# Reading a minibinder interface through its mutations

Our target is an ABM domain-containing protein from the fungus Dendrothele bispora, possibly just one domain of it. The site is a largely helical stretch from Lys85 to Glu106, together with a few loop residues, and an 88-residue minibinder faces it with two helices.

Target sequence: MNLFLTCEFHDQSSSTPSGKLLIVAILGINPGHEDKIHEILKIAKEDANSDKEPKTLTYRTGRSISPTGQPQSEFVVIEEYADAKVGLMEHAAGRGSVALLKAREEGAFSSFNLNFYDEF

Starting binder: QKNLDGIEVTGSSPYLTFRAEKISKENAEVIAIIVKERKDMFLEEGKLMAESVEIEDGETRVTFTIEMPVEYAPIFIRFLENLMEEFR

In silico complex, binder last:
Amino acid sequence: MNLFLTCEFHDQSSSTPSGKLLIVAILGINPGHEDKIHEILKIAKEDANSDKEPKTLTYRTGRSISPTGQPQSEFVVIEEYADAKVGLMEHAAGRGSVALLKAREEGAFSSFNLNFYDEF
Amino acid sequence: QKNLDGIEVTGSSPYLTFRAEKISKENAEVIAIIVKERKDMFLEEGKLMAESVEIEDGETRVTFTIEMPVEYAPIFIRFLENLMEEFR
Repeated sequence: MNLFLTCEFHDQSSSTPSGKLLIVAILGINPGHEDKIHEILKIAKEDANSDKEPKTLTYRTGRSISPTGQPQSEFVVIEEYADAKVGLMEHAAGRGSVALLKAREEGAFSSFNLNFYDEF
Repeated sequence: QKNLDGIEVTGSSPYLTFRAEKISKENAEVIAIIVKERKDMFLEEGKLMAESVEIEDGETRVTFTIEMPVEYAPIFIRFLENLMEEFR
């Protein structure tokens, strides 16, 4: 099952009125895959902060926390690109992003929600 | 035209052909599906011109002919290189 087909609207909408792109990704993780996804997101964050991604302005990662402070099986990624087309393209080509595709093929995600915003 | 770590690139902008070798049959099919999923991200106003998965004499190759601006080619090559590494 191709989890990313439900998000193809973003892939087909390569521009925003402002030219920038904000993304909030909410990733539900199947049991047993949490540590792997945590490590992959660290790699994706390293990519985002590298010289290969000058148009990635923000890349923050978080893990859901229960009311008692216990880590849960959901991650959030908060992304900001100076250029909706090229910035996202450069990030999508990175090691971390590709590793997420491999993890998808391995059944790591219970949900994969991408939310796209034009900054005003 | 140059070879970059098992990826052969031929042609000239806007019609570039990328050929990746030393891939298992199973992984070649997965890589082709993923490239088809993501192709529109790497195209300006363009179109995927052609794509094929070729299997010859026990060797599997993935070939993509894509209309893209030349400035996107290094990014697409990086994408393919990382795919080959993850799915080798």

All structures here are computed, and every effect on binding comes from a calculated score, not a measurement. Mutations are always in the binder, and we compare each variant with the parent, the best design so far.

## 1. Y72F/I75M/F87Q

With Y72F/I75M/F87Q, predicted affinity falls sharply. In the parent's second helix, Tyr72 and Ile75 both rest on target Met89, while Phe87 lies against target Lys102 and Glu105. The variant cannot be placed reliably, so we cannot tell which change matters.

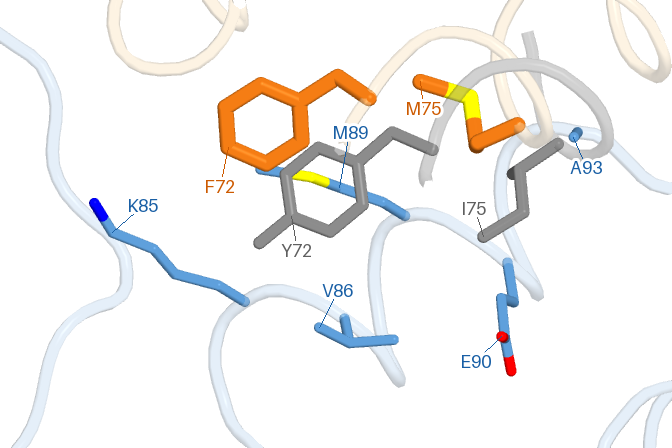
I75M and Y72F beside target Lys85, Met89 and Glu90, with old side chains gray, new ones orange and target residues blue. The close-ups each come from a single predicted structure, whose polar contacts are dashed; the text follows the consensus of the predictions, so the two can differ.

## 2. F42N/I75F/L83R

F42N/I75F/L83R is predicted to bind much worse, and its placement is uncertain. Binder Phe42 had covered target Met89, and binder Leu83 target Val98. Putting polar groups against these greasy side chains is plausibly costly, though a bulkier residue 75 may contribute.

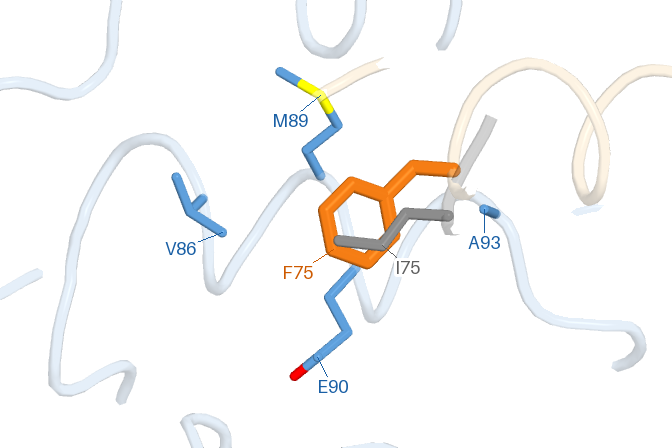
I75F near target Val86, Met89, Glu90 and Ala93.

## 3. V30I/D40N/I75L

Predicted affinity rises with V30I/D40N/I75L. Binder Ile30 still meets target Glu105, and Leu75 keeps target Met89 and Glu90. Asn40 gives up the aspartate's backbone hydrogen bond to target Lys85 and only grazes target Asp11.

The binder shifts, bringing its Ile33 onto target Glu105 and letting its Arg38 hydrogen-bond to the backbone of target Ala92. That new seating may explain the gain, but no single mutation can take the credit. This becomes the parent.

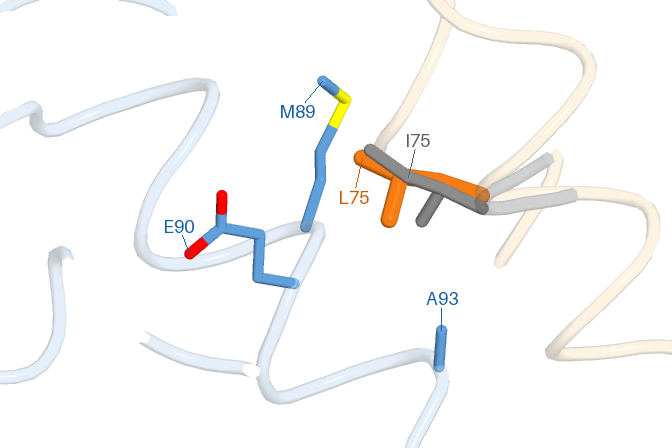
I75L beside target Met89, Glu90 and Ala93.

## 4. E44F/L75N

E44F/L75N is inferior by the score. Loop residue 44 still touches target Lys85, and Asn75 still reaches target Met89 and Glu90, though an amide is probably a poorer partner for methionine. The binder also loses its newly gained Ile33 and Arg38 contacts.

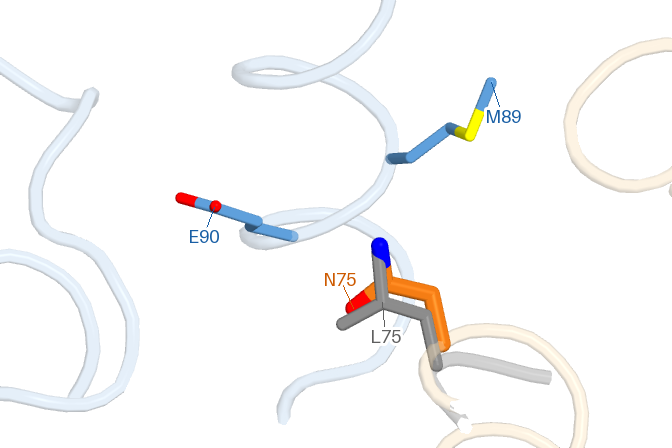
L75N beside target Met89 and Glu90.

## 5. R38Y/Y72W/E86F

For R38Y/Y72W/E86F, predicted affinity decreases steeply. In a shifted pose, Tyr38 hydrogen-bonds to the backbone of target Met89, replacing the arginine's bonds to target Ala92 and Ser97. Trp72 loses target Lys85, and Phe86 cannot keep the glutamate's salt bridge to target Lys102. This variant alone cannot separate those costs.

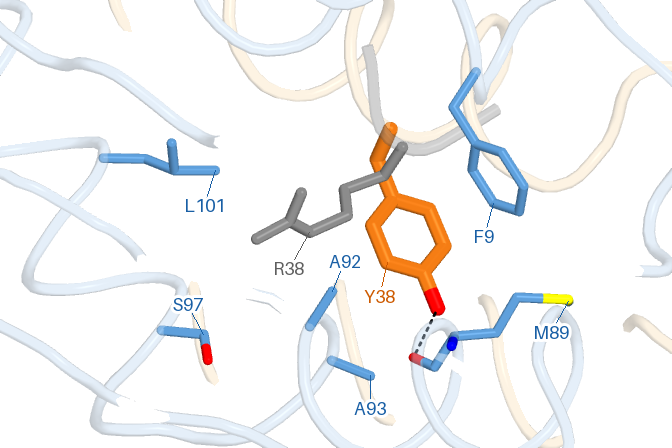
R38Y among target Met89, Ala92, Ala93, Ser97 and Leu101.

## 6. I7A/V53M

I7A/V53M is superior by the score. Neither position, one in a loop and one in a strand, touches the target consistently before or after, so the contacts offer no explanation. We carry both mutations forward in the new parent.

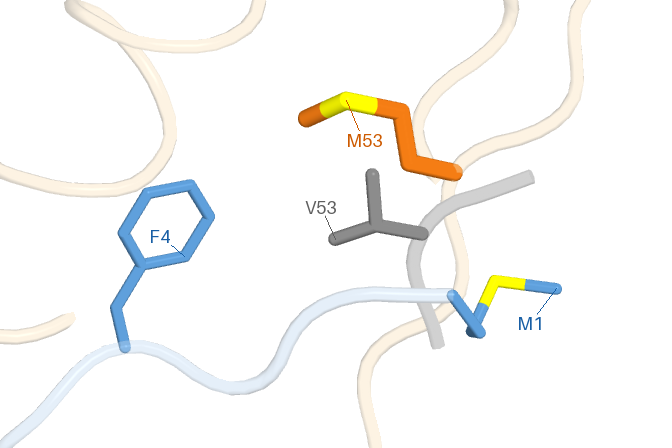
V53M with target Met1 and Phe4.

## 7. F42T/E44Q

Predicted affinity drops a long way with F42T/E44Q. Thr42 still touches target Met89 but lacks the backbone hydrogen bond that Phe42 makes to target Lys85, and Gln44 loses a marginal contact with that lysine.

As the binder shifts, its Glu86 loses the salt bridge to target Lys102, and its Glu37 approaches the like-charged target Glu105. Perhaps the large ring helps seat the whole helix.

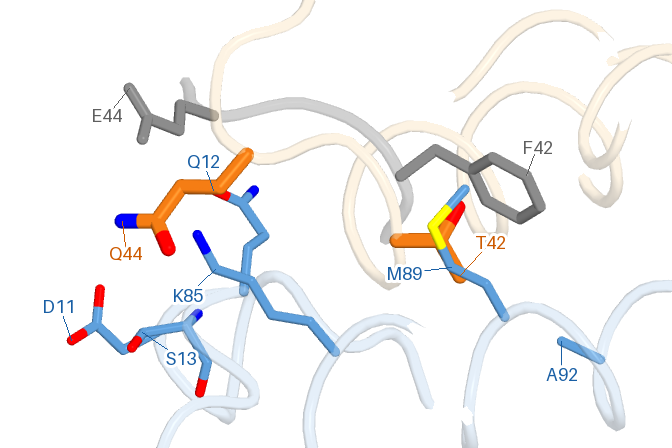
F42T and E44Q near target Asp11, Lys85, Met89 and Ala92.

## 8. I33T/L43G/E45D

I33T/L43G/E45D is far inferior by the score and yields no dependable complex. Of the original binder residues, only Ile33 makes a substantial contact, with target Glu105. Threonine offers less nonpolar surface there, and glycine might loosen the loop after the first helix.

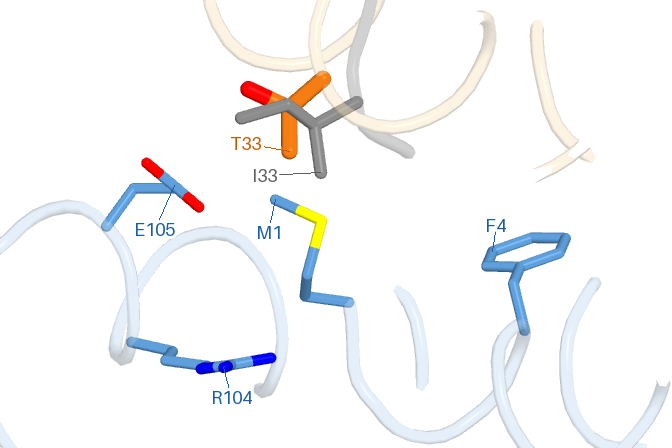
I33T near target Arg104 and Glu105.

## 9. E29I/Y72M/L75Q

E29I/Y72M/L75Q is predicted to bind worse. Residue 29 stays out of contact, while Met72 loses target Lys85 and Gln75 loses target Met89. The binder moves, and its Glu86 salt bridge breaks. As with asparagine, an amide at 75 seems a weak substitute for leucine, although it is never tested alone.

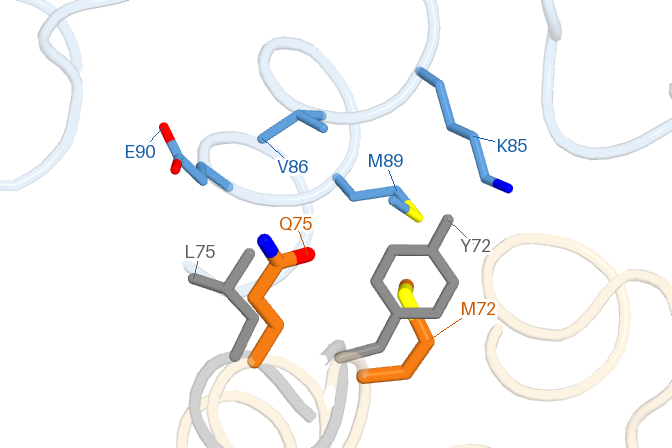
L75Q and Y72M beside target Lys85, Met89 and Glu90.

## 10. I34V/F42V

With I34V/F42V, predicted affinity decreases greatly. In the first helix, Ile34 spans target Leu101 and Lys102, but valine reaches only the leucine. Val42 has no lasting contact at all, leaving target Lys85 and Met89. Both side chains may simply be too short.

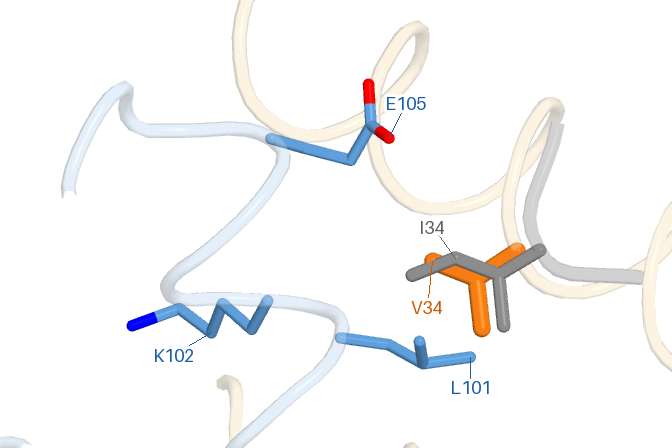
I34V beside target Leu101, Lys102 and Glu105.

## 11. I34K/F42L/E51A

I34K/F42L/E51A is predicted to bind far worse. With no trustworthy pose, we reason from the parent: Lys34 would bring positive charge beside target Leu101 and Lys102, and Leu42 would remove the ring from target Met89. Binder Glu51 has no regular partner on the target.

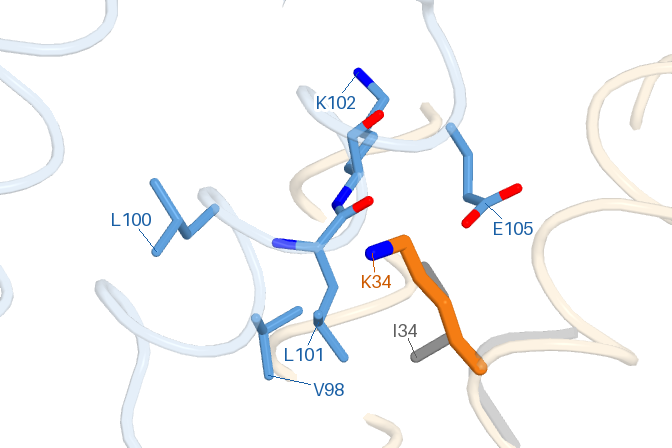
I34K laid onto the parent's pose, near target Val98, Leu101, Lys102 and Glu105.

## 12. R38L/N40D/F42V

Predicted affinity falls heavily with R38L/N40D/F42V. Leucine's side chain cannot hydrogen-bond, and residue 38 exchanges target Ala92, Ser97 and Leu101 for Met89 alone. Asp40 loses a faint touch on target His10, and Val42 keeps target Met89 without the Lys85 bond. The pose shifts, again bringing binder Glu37 near target Glu105.

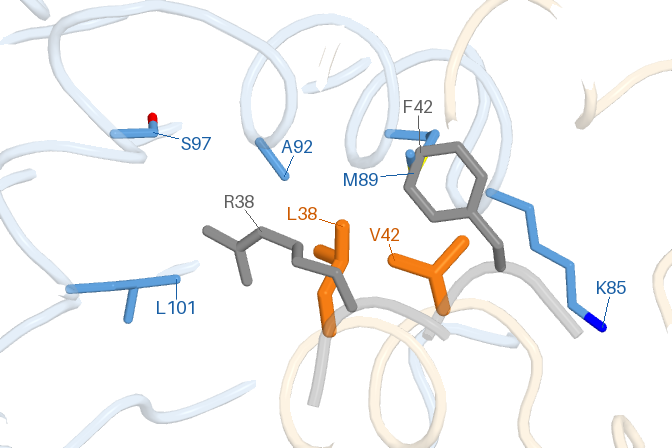
R38L and F42V among target Lys85, Met89, Ala92, Ser97 and Leu101.

## 13. R38Y/F87M

R38Y/F87M leaves predicted affinity about level, so the parent stays. The binder shifts, with Tyr38 lying across target Met89, Ala92 and Ala93 and hydrogen-bonding to the Met89 backbone. This may compensate for the arginine's lost bonds. Met87 preserves the phenylalanine's contact with target Lys102.

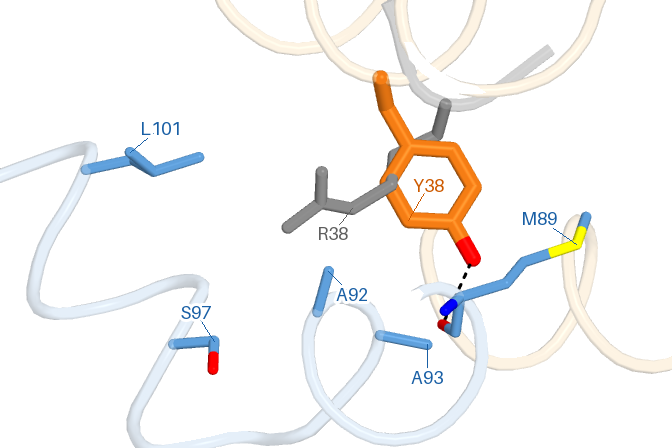
R38Y beside target Met89, Ala92 and Ala93.

## 14. R38Y/S52E

R38Y/S52E is comparable to the parent by the score, and is not kept. Tyr38 repeats those contacts, while strand residue 52 remains off the interface. Tyrosine thus looks tolerated, which points to Y72W or E86F as the trouble in variant 5, although that variant had an earlier parent.

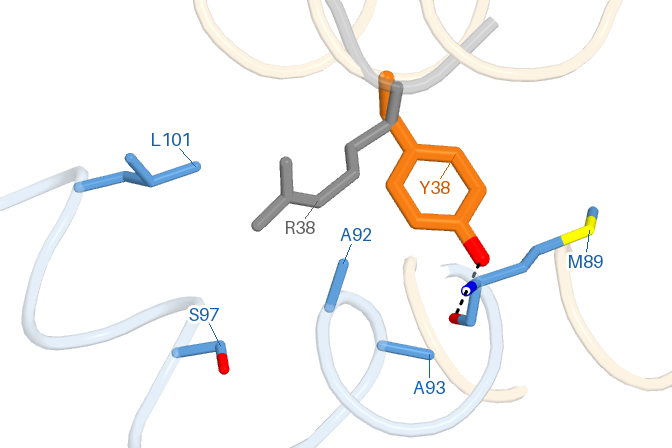
R38Y among target Met89, Ala92, Ala93, Ser97 and Leu101.

## 15. A32Q/K36R/L83M

A32Q/K36R/L83M is markedly inferior by the score, with no reliable placement. Only binder Leu83 had a steady partner, target Val98. Since methionine is also nonpolar, leucine's shape may matter, though the two helix mutations outside the interface could be responsible.

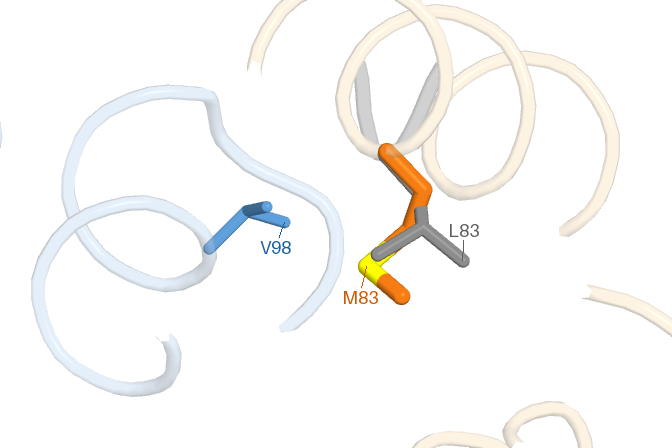
L83M beside target Val98.

## 16. E37K/R38L/N40G

With E37K/R38L/N40G, predicted affinity decreases sharply and the binding mode becomes uncertain. Lys37 would put like charges where the glutamate forms a salt bridge with target Arg104. Leu38 removes the arginine's hydrogen-bonding group, and Gly40 may weaken the helix.

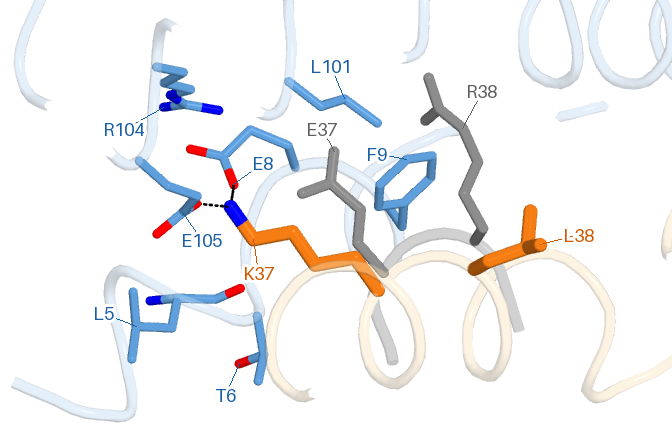
E37K and R38L near target Phe9, Leu101, Arg104 and Glu105.

## What the predictions favor

The best design is variant 6, carrying I7A/V30I/D40N/V53M/I75L. It has a confidently modelled interface and is predicted to bind far better than the start.

Final binder: QKNLDGAEVTGSSPYLTFRAEKISKENAEIIAIIVKERKNMFLEEGKLMAESMEIEDGETRVTFTIEMPVEYAPLFIRFLENLMEEFR

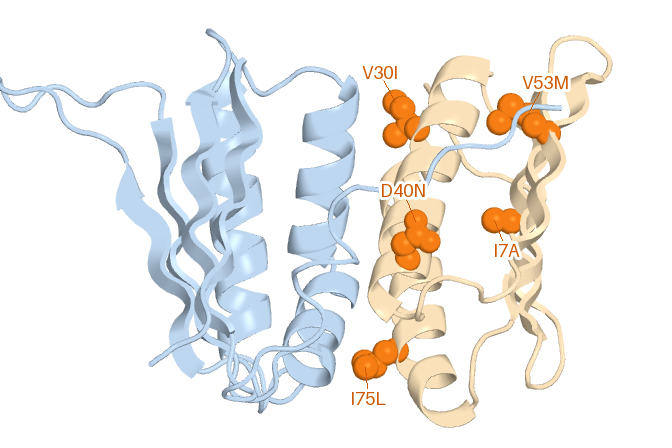
The whole final complex, with the target pale blue, the binder pale orange and side chains that differ from the start as orange spheres.

Because mutations came in groups, each preference is an inference. The predictions favor nonpolar cover for target Met89, supplied by binder Phe42, Tyr72 and Leu75. Along the site, binder Met41 meets target Phe9, Leu88 and Ala92, while binder Phe79 and Leu83 meet target Val98. Binder Ile34 spans target Leu101 and Lys102, and binder Ile30 and Ile33 lie against target Glu105.

Around that packing, the models favor acids at binder positions 37 and 86, paired with target Arg104 and Lys102. Position 38 appears to need a long side chain that can hydrogen-bond to the target backbone, either arginine or tyrosine. Binder Asn82 makes another such bond, to target Ala93, and position 87 seems to accept phenylalanine or methionine.

The predictions argue against shrinking binder Phe42 or Ile34, placing an amide at 75, replacing Leu83, putting leucine at 38, or giving up either salt bridge.